Engineer: The target is flagellar protein FlbD: MSHARQVMIELTRLTGETFKLNVLMIEQIQSHPDTTITLVNGKKLVVADTEDEVSERILAVYRSAGFSAVHIETGDKDE

The starting nanobody, numbered sequentially along its chain, is: QVQLQESGGGLVQAGGSLRLSCAASGRTDSINVMGWFRQAPGKEREFVAAIFLSSGYTNYADSVKGRFTISRDNAKNTVYLQMNSLKPEDTAVYYCAAIEYGTGSRIRFYWGQGTQVTVSS

A model of the two together, with the target as the first chain:
């Protein structure tokens, strides 16, 4: 029995301050070269985390929330 | 590729209820999440509720917890938002969203045209 899952990920501003962001608000991630996150409300956030780190955290939430507490990993990964 | 059609909006008195529907058509087999966002005049679009179609897991904004319930039909092509104990501050255009993700964290949002919900005092 898994715990109730949150859809939040922790990110780090360029200042070093951490904050949490609801992945369901994230519409786009770009690296130019800093990682920029575009939200559904049009706001852009620049973070110290790499694009790959952010992507992995987002995927982990979608994977976890997309699988029930008793769920077998489907193998949907790097394809 | 994915088309979304909202319905069920309208005018209701505070304390009342409405049920929104959103039907998805097109290439829906890759959609992972369906949900609702809303935007009031002069405000930013905000998250309301979502359901993960494979697991049935739901997530709600704090402002609607206990009052709104998201659900889906058996075919997973239609989602519903039951809105109870409505308040004037719930007044907004409600947008249905469908979200697909692929490998490498590519995320794509599909949006409906929106349906107006107006809650009078």
């Amino acid at each position: 029995m898994s715990h109730a899952r949150q859809v939040m990920i922790e990110l780090t501003r360029l200042t070093g301050e951490t904050f949490k962001l609801n992945v369901l608000m994230i519409e786009q991630i770009q690296s130019h070269p800093d990682t920029t996150i575009t939200l559904v409300n049009g706001k852009k956030l620049v973070v110290a985390d790499t694009e790959d780190e952010v992507s992995e955290r987002i995927l982990a939430v979608y994977r976890s929330a997309g699988f029930s507490a008793v769920h077998i990993e489907t193998g949907d990964k790097d394809e | 590729q994915v088309q979304l059609q909202e319905s069920g909006g309208g005018l209701v008195q505070a304390g009342g209820s409405l049920r929104l529907s959103c039907a998805a058509s097109g290439r829906t087999d890759s959609i992972n999440v369906m949900g609702w966002f809303r935007q009031a005049p002069g405000k930013e679009r905000e998250f309301v509720a979502a359901i993960f179609l494979s697991s049935g897991y739901t997530n709600y904004a704090d402002s609607v917890k206990g009052r709104f319930t998201i659900s889906r039909d058996n075919a997973k092509n239609t989602v519903y938002l039951q809105m109870n104990s409505l308040k004037p501050e719930d007044t907004a255009v409600y947008y249905c969203a469908a979200i697909e993700y692929g490998t490498g964290s590519r995320i794509r949002f599909y949006w409906g045209q929106g349906t107006q919900v107006t809650v009078s005092s």

Analyst: All structures and binding changes here are computed predictions, not measurements.

Engineer: Explain what the binder substitution F52L does to binding.

Analyst: It greatly impairs predicted binding. F52, in CDR2, rests against target V7, Y62 and A65. The variant has no reliable placement, but the smaller leucine plausibly cannot cover that hydrophobic patch as the ring does. The starting design remains the template.

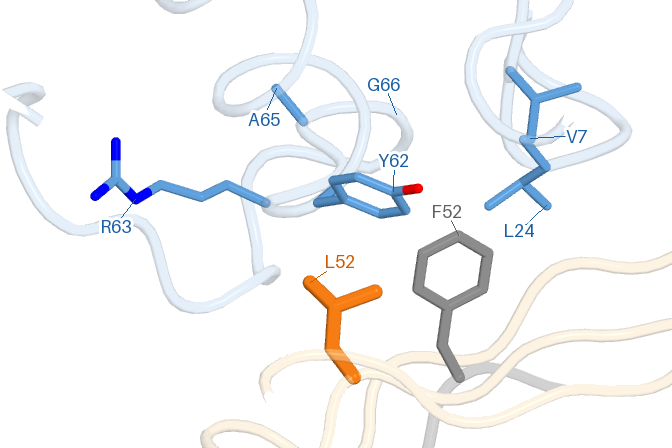
F52L near target V7, Y62 and A65, with the old side chain gray, the new one orange and target residues blue. In every panel, a dashed line is a polar contact in that particular model; the description keeps to bonds found in a majority of the models.

Engineer: How would binding shift with A50Q, Y57H and I99L together?

Analyst: It would likely weaken sharply, and the modelled pose is uncertain. In CDR2, Y57 hydrogen-bonds to the target's R5 backbone and contacts A65. Binder A50 and CDR3's I99 graze target L24. Added polarity may suit this surface poorly, but no single substitution can be blamed.

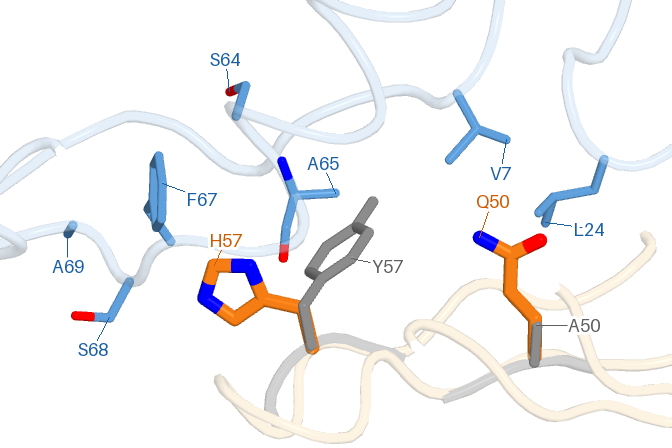
Y57H and A50Q near target V7, L24 and A65, with the variant laid onto the template's pose.

Engineer: Choose one label for V33I: beneficial, detrimental or neutral.

Analyst: Detrimental, by prediction. V33, in CDR1, lies against target Y62. Isoleucine's extra carbon may crowd that ring, though there is no dependable pose to confirm it.

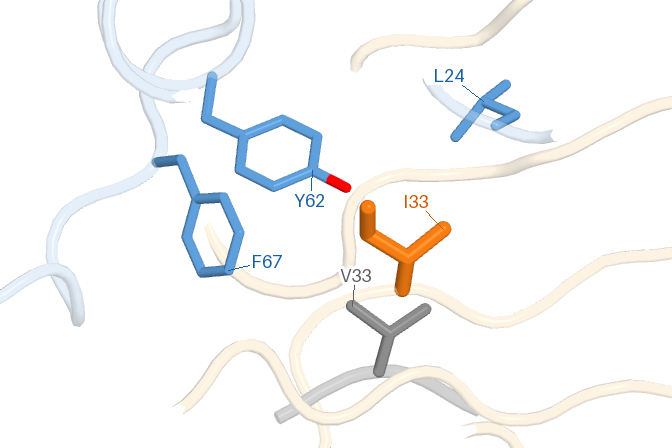
V33I near target L24, Y62 and F67.

Engineer: True or false: compared with the template, I99Y changes binding very little.

Analyst: False; predicted binding deteriorates. I99 only brushes target L24 and Y62, but that need not mean there is room for tyrosine. Crowding is just an inference, since the variant's placement is unclear.

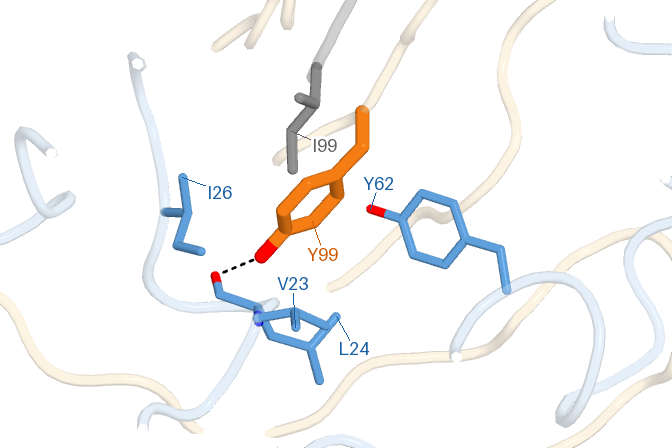
I99Y near target L24, I26 and Y62.

Engineer: What does F109H do to binding?

Analyst: It enhances predicted binding. F109, in CDR3, contacts target I26, E27 and V40. Histidine keeps the latter two and adds a hydrogen bond to the target's L24 backbone. A compact polar ring seems to suit this mix of backbone and side chains. This variant becomes the template.

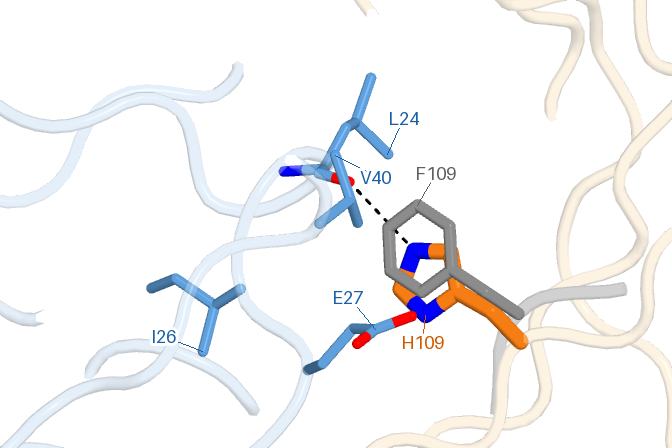
F109H near target L24, I26, E27 and V40.

Engineer: How would binding shift if the binder then took on H109V?

Analyst: It would be expected to weaken greatly, and no trustworthy pose emerges. Valine's side chain cannot hydrogen-bond to target L24 and may be too short to reach target E27 and V40.

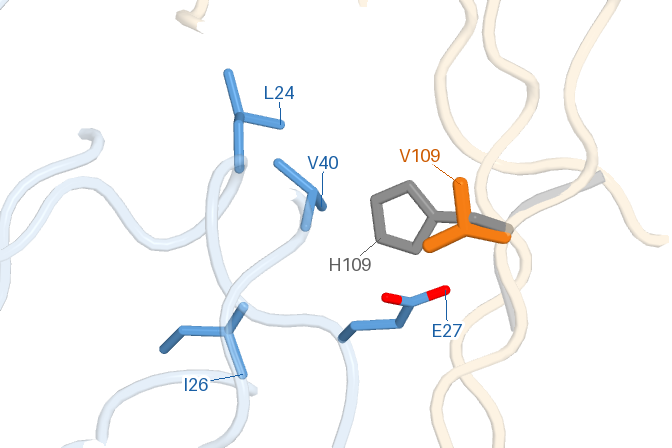
H109V near target L24, E27 and V40.

Engineer: Is I99E beneficial, detrimental or neutral?

Analyst: Strongly detrimental in the prediction. In this template, I99 sits against target Y62. The variant cannot be placed reliably, but burying a charge among hydrophobic residues is probably costly.

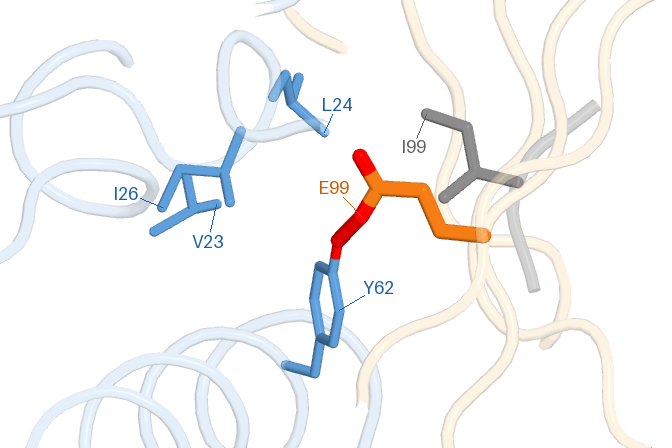
I99E near target L24, I26 and Y62.

Engineer: True or false: S30R makes little difference to binding.

Analyst: False; computed binding improves. Neither residue at this CDR1 position holds a lasting target contact, so any effect seems indirect. Elsewhere, binder Y57 gains contact with target R5, and binder N59 hydrogen-bonds to that residue's backbone. S30R joins the template.

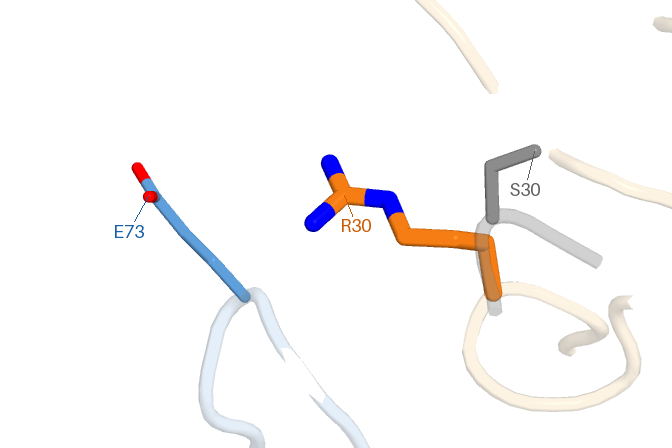
S30R shown with target E73.

Engineer: Explain the effect of S54R.

Analyst: It impairs predicted binding. S54, in CDR2, skims target G66 and A69, whereas arginine finds no consistent partner. Binder T28 and the rest of CDR1 are unedited, as are Y57 and N59, yet both newly gained interactions with target R5 disappear. That may outweigh a new contact between binder S105 and target I29.

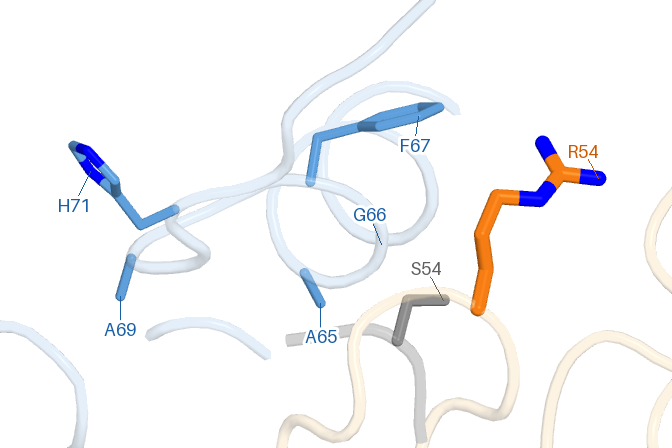
S54R near target G66, F67 and A69.

Engineer: How would binding respond to D29F, N32D and S105T?

Analyst: It is predicted to strengthen, although the contacts do not explain why. CDR1 positions 29 and 32 have no stable target partner before or after, and CDR3's T105 keeps serine's backbone-to-backbone hydrogen bond with target I29. All three enter the template, with none individually credited.

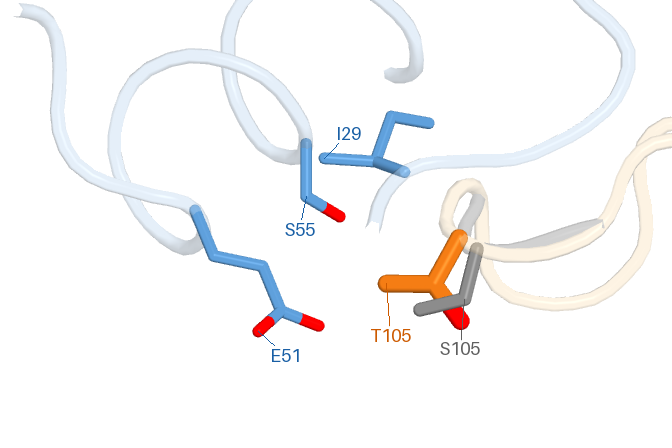
S105T near target I29, E51 and S55.

Engineer: Which label fits Y101L: beneficial, detrimental or neutral?

Analyst: Detrimental, with a large predicted loss. Y101, in CDR3, lies against target L59 and Y62. Leucine keeps only Y62, adding a hydrogen bond from its own backbone. The pose shifts, and although binder D32 reaches target F67, binder V33 and F52 both lose target Y62. That rearrangement may matter more than the missing ring itself.

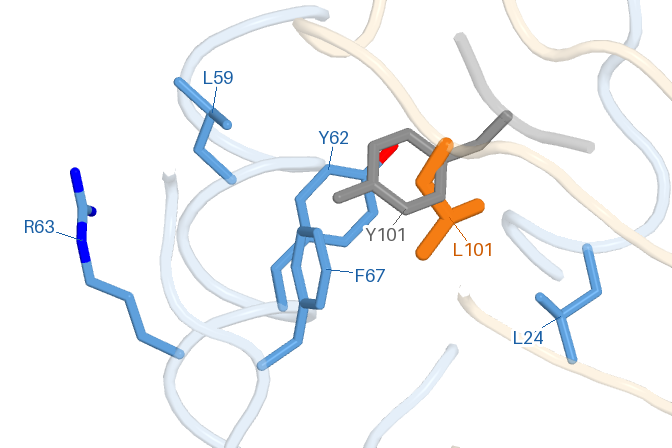
Y101L near target L59, Y62 and F67.

Engineer: True or false: H109R leaves binding much as it is.

Analyst: False; modelled binding deteriorates severely. Arginine hydrogen-bonds to the backbones of target L24 and I26 but gives up target E27. Despite some new contacts elsewhere, binder V33 loses target L24, F37 loses target M25, and Y57 loses its bond to target R5. The longer side chain may disturb the surrounding fit.

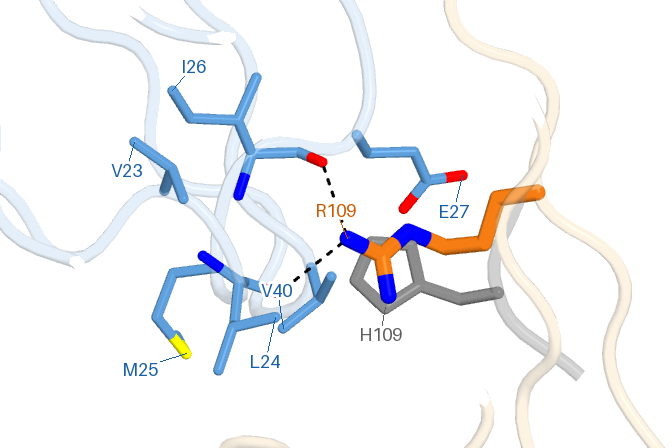
H109R near target L24, I26, E27 and V40.

Engineer: What do G102F, I107V and H109Y do together?

Analyst: They greatly impair predicted binding. All lie in CDR3. I107 nestles among target I26, E27, I58 and Y62, pairing its backbone with E27's. Valine loses that bond and keeps only glancing contact, while F102 hardly engages and the pose moves. Y109 bonds to the backbones of target L24 and I26, so extra hydrogen bonds again seem insufficient. The loss at 107 is a plausible cause, but is not isolated.

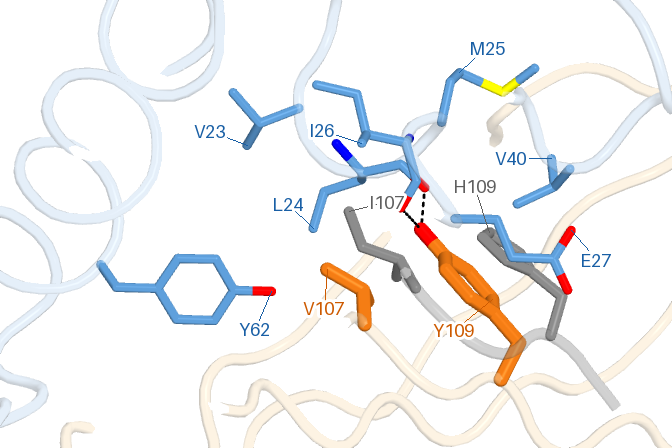
H109Y and I107V near target L24, I26, E27 and Y62.

Engineer: How would binding shift with S54A, Y101L and R106Y?

Analyst: Predicted binding would hardly shift, so the template stays. A54 grazes target G66 as serine did. In CDR3, Y106 meets target E27 and Q28 more fully than arginine, while binder I107 and H109 lose packing against E27. L101 here retains both target L59 and Y62, so leucine's cost apparently depends on its context.

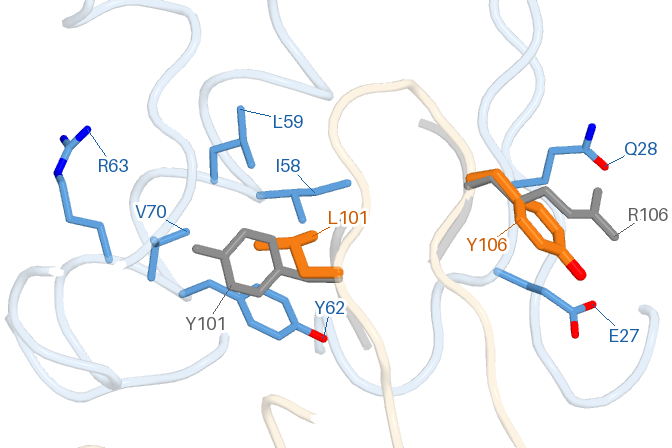
Y101L and R106Y near target E27, Q28, L59 and Y62.

Engineer: Choose a label for S54Q, T105L and I107G: beneficial, detrimental or neutral.

Analyst: Detrimental, by a wide computed margin. Q54 bonds to the target's S68 backbone. L105 spreads across target S55, I58, L59, Y62 and I72 but loses the backbone bond to target I29. G107 keeps its backbone bond to target E27, with no side chain left to bury. The pose shifts, and the new contacts apparently cannot replace the old, though the individual effects are inseparable.

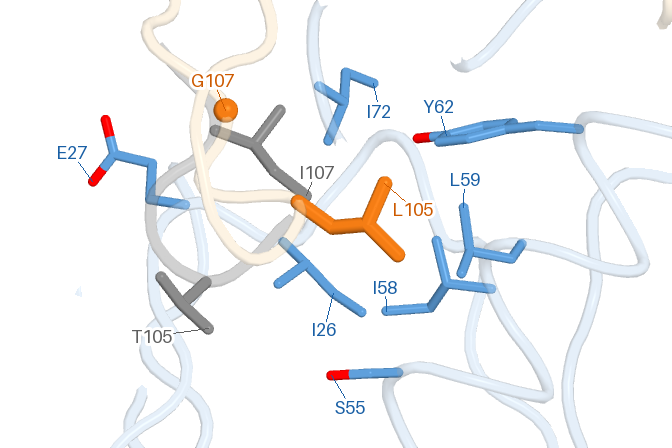
T105L and I107G near target E27, I58 and Y62, with the old binder laid onto the new pose.

Engineer: True or false: S54A, G102I and R106Y together change binding very little.

Analyst: False; predicted binding improves, and all three are kept. In a shifted pose, A54 settles against target G66, F67 and S68, perhaps because its small size lets that loop approach. I102 has no persistent contact, and Y106 only brushes target E27. Binder D32 gains a bond to the target's S68 backbone, Y101 reaches target F67 and T105 meets target I29, while some contacts with target Y62 and G66 lapse. The credit belongs to the combination.

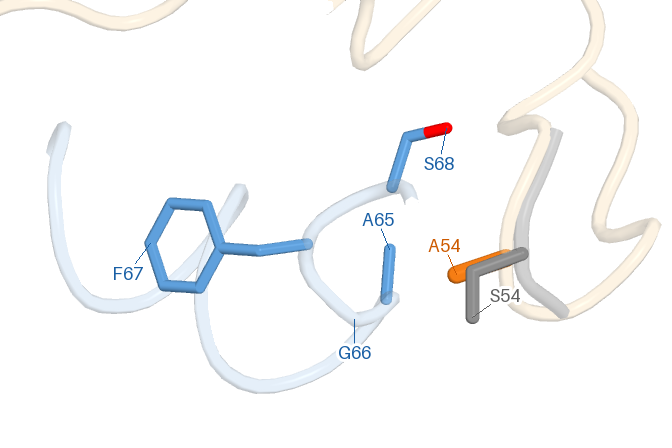
S54A near target G66, F67 and S68, with the old binder laid onto the new pose.

Engineer: Which design is best overall?

Analyst: The one carrying D29F, S30R, N32D, S54A, G102I, S105T, R106Y and F109H. Its interface is confidently modelled, and its predicted binding is far better than the starting design's. Its sequence is: QVQLQESGGGLVQAGGSLRLSCAASGRTFRIDVMGWFRQAPGKEREFVAAIFLASGYTNYADSVKGRFTISRDNAKNTVYLQMNSLKPEDTAVYYCAAIEYITGTYIRHYWGQGTQVTVSS

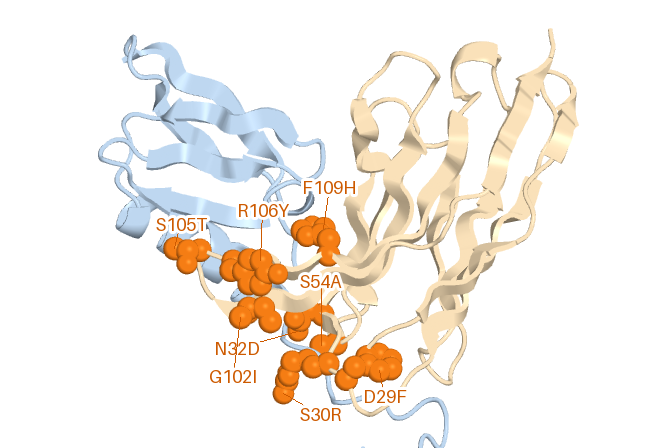
The whole final complex, with the target pale blue, the binder pale orange and side chains that differ from the start as orange spheres.

Engineer: What does this target want from a binder?

Analyst: The predictions favor closely fitted hydrophobic side chains around target L24 and the helix bearing I58, L59 and Y62. On the binder, that means valine at 33, phenylalanine at 52, isoleucine at 99 and 107, and tyrosine at 101, where leucine is tolerated in one combination. They also favor backbone pairing from binder 105 and 107 to target I29 and E27, histidine at 109 bonding to the target's L24 backbone, and, more tentatively, a small residue at 54.

Framework F37, F47 and W111 add hydrophobic contacts, and binder E44 forms a salt bridge with target K43, though no variant tests these.

The predictions discourage enlarging binder 33, shrinking 52, placing bulk or charge at 99, arginine at 54, and valine or arginine at 109. Trimming 107 also looks risky, although it appears only in combinations. Extra hydrogen bonds do not seem to pay when the surrounding fit is lost.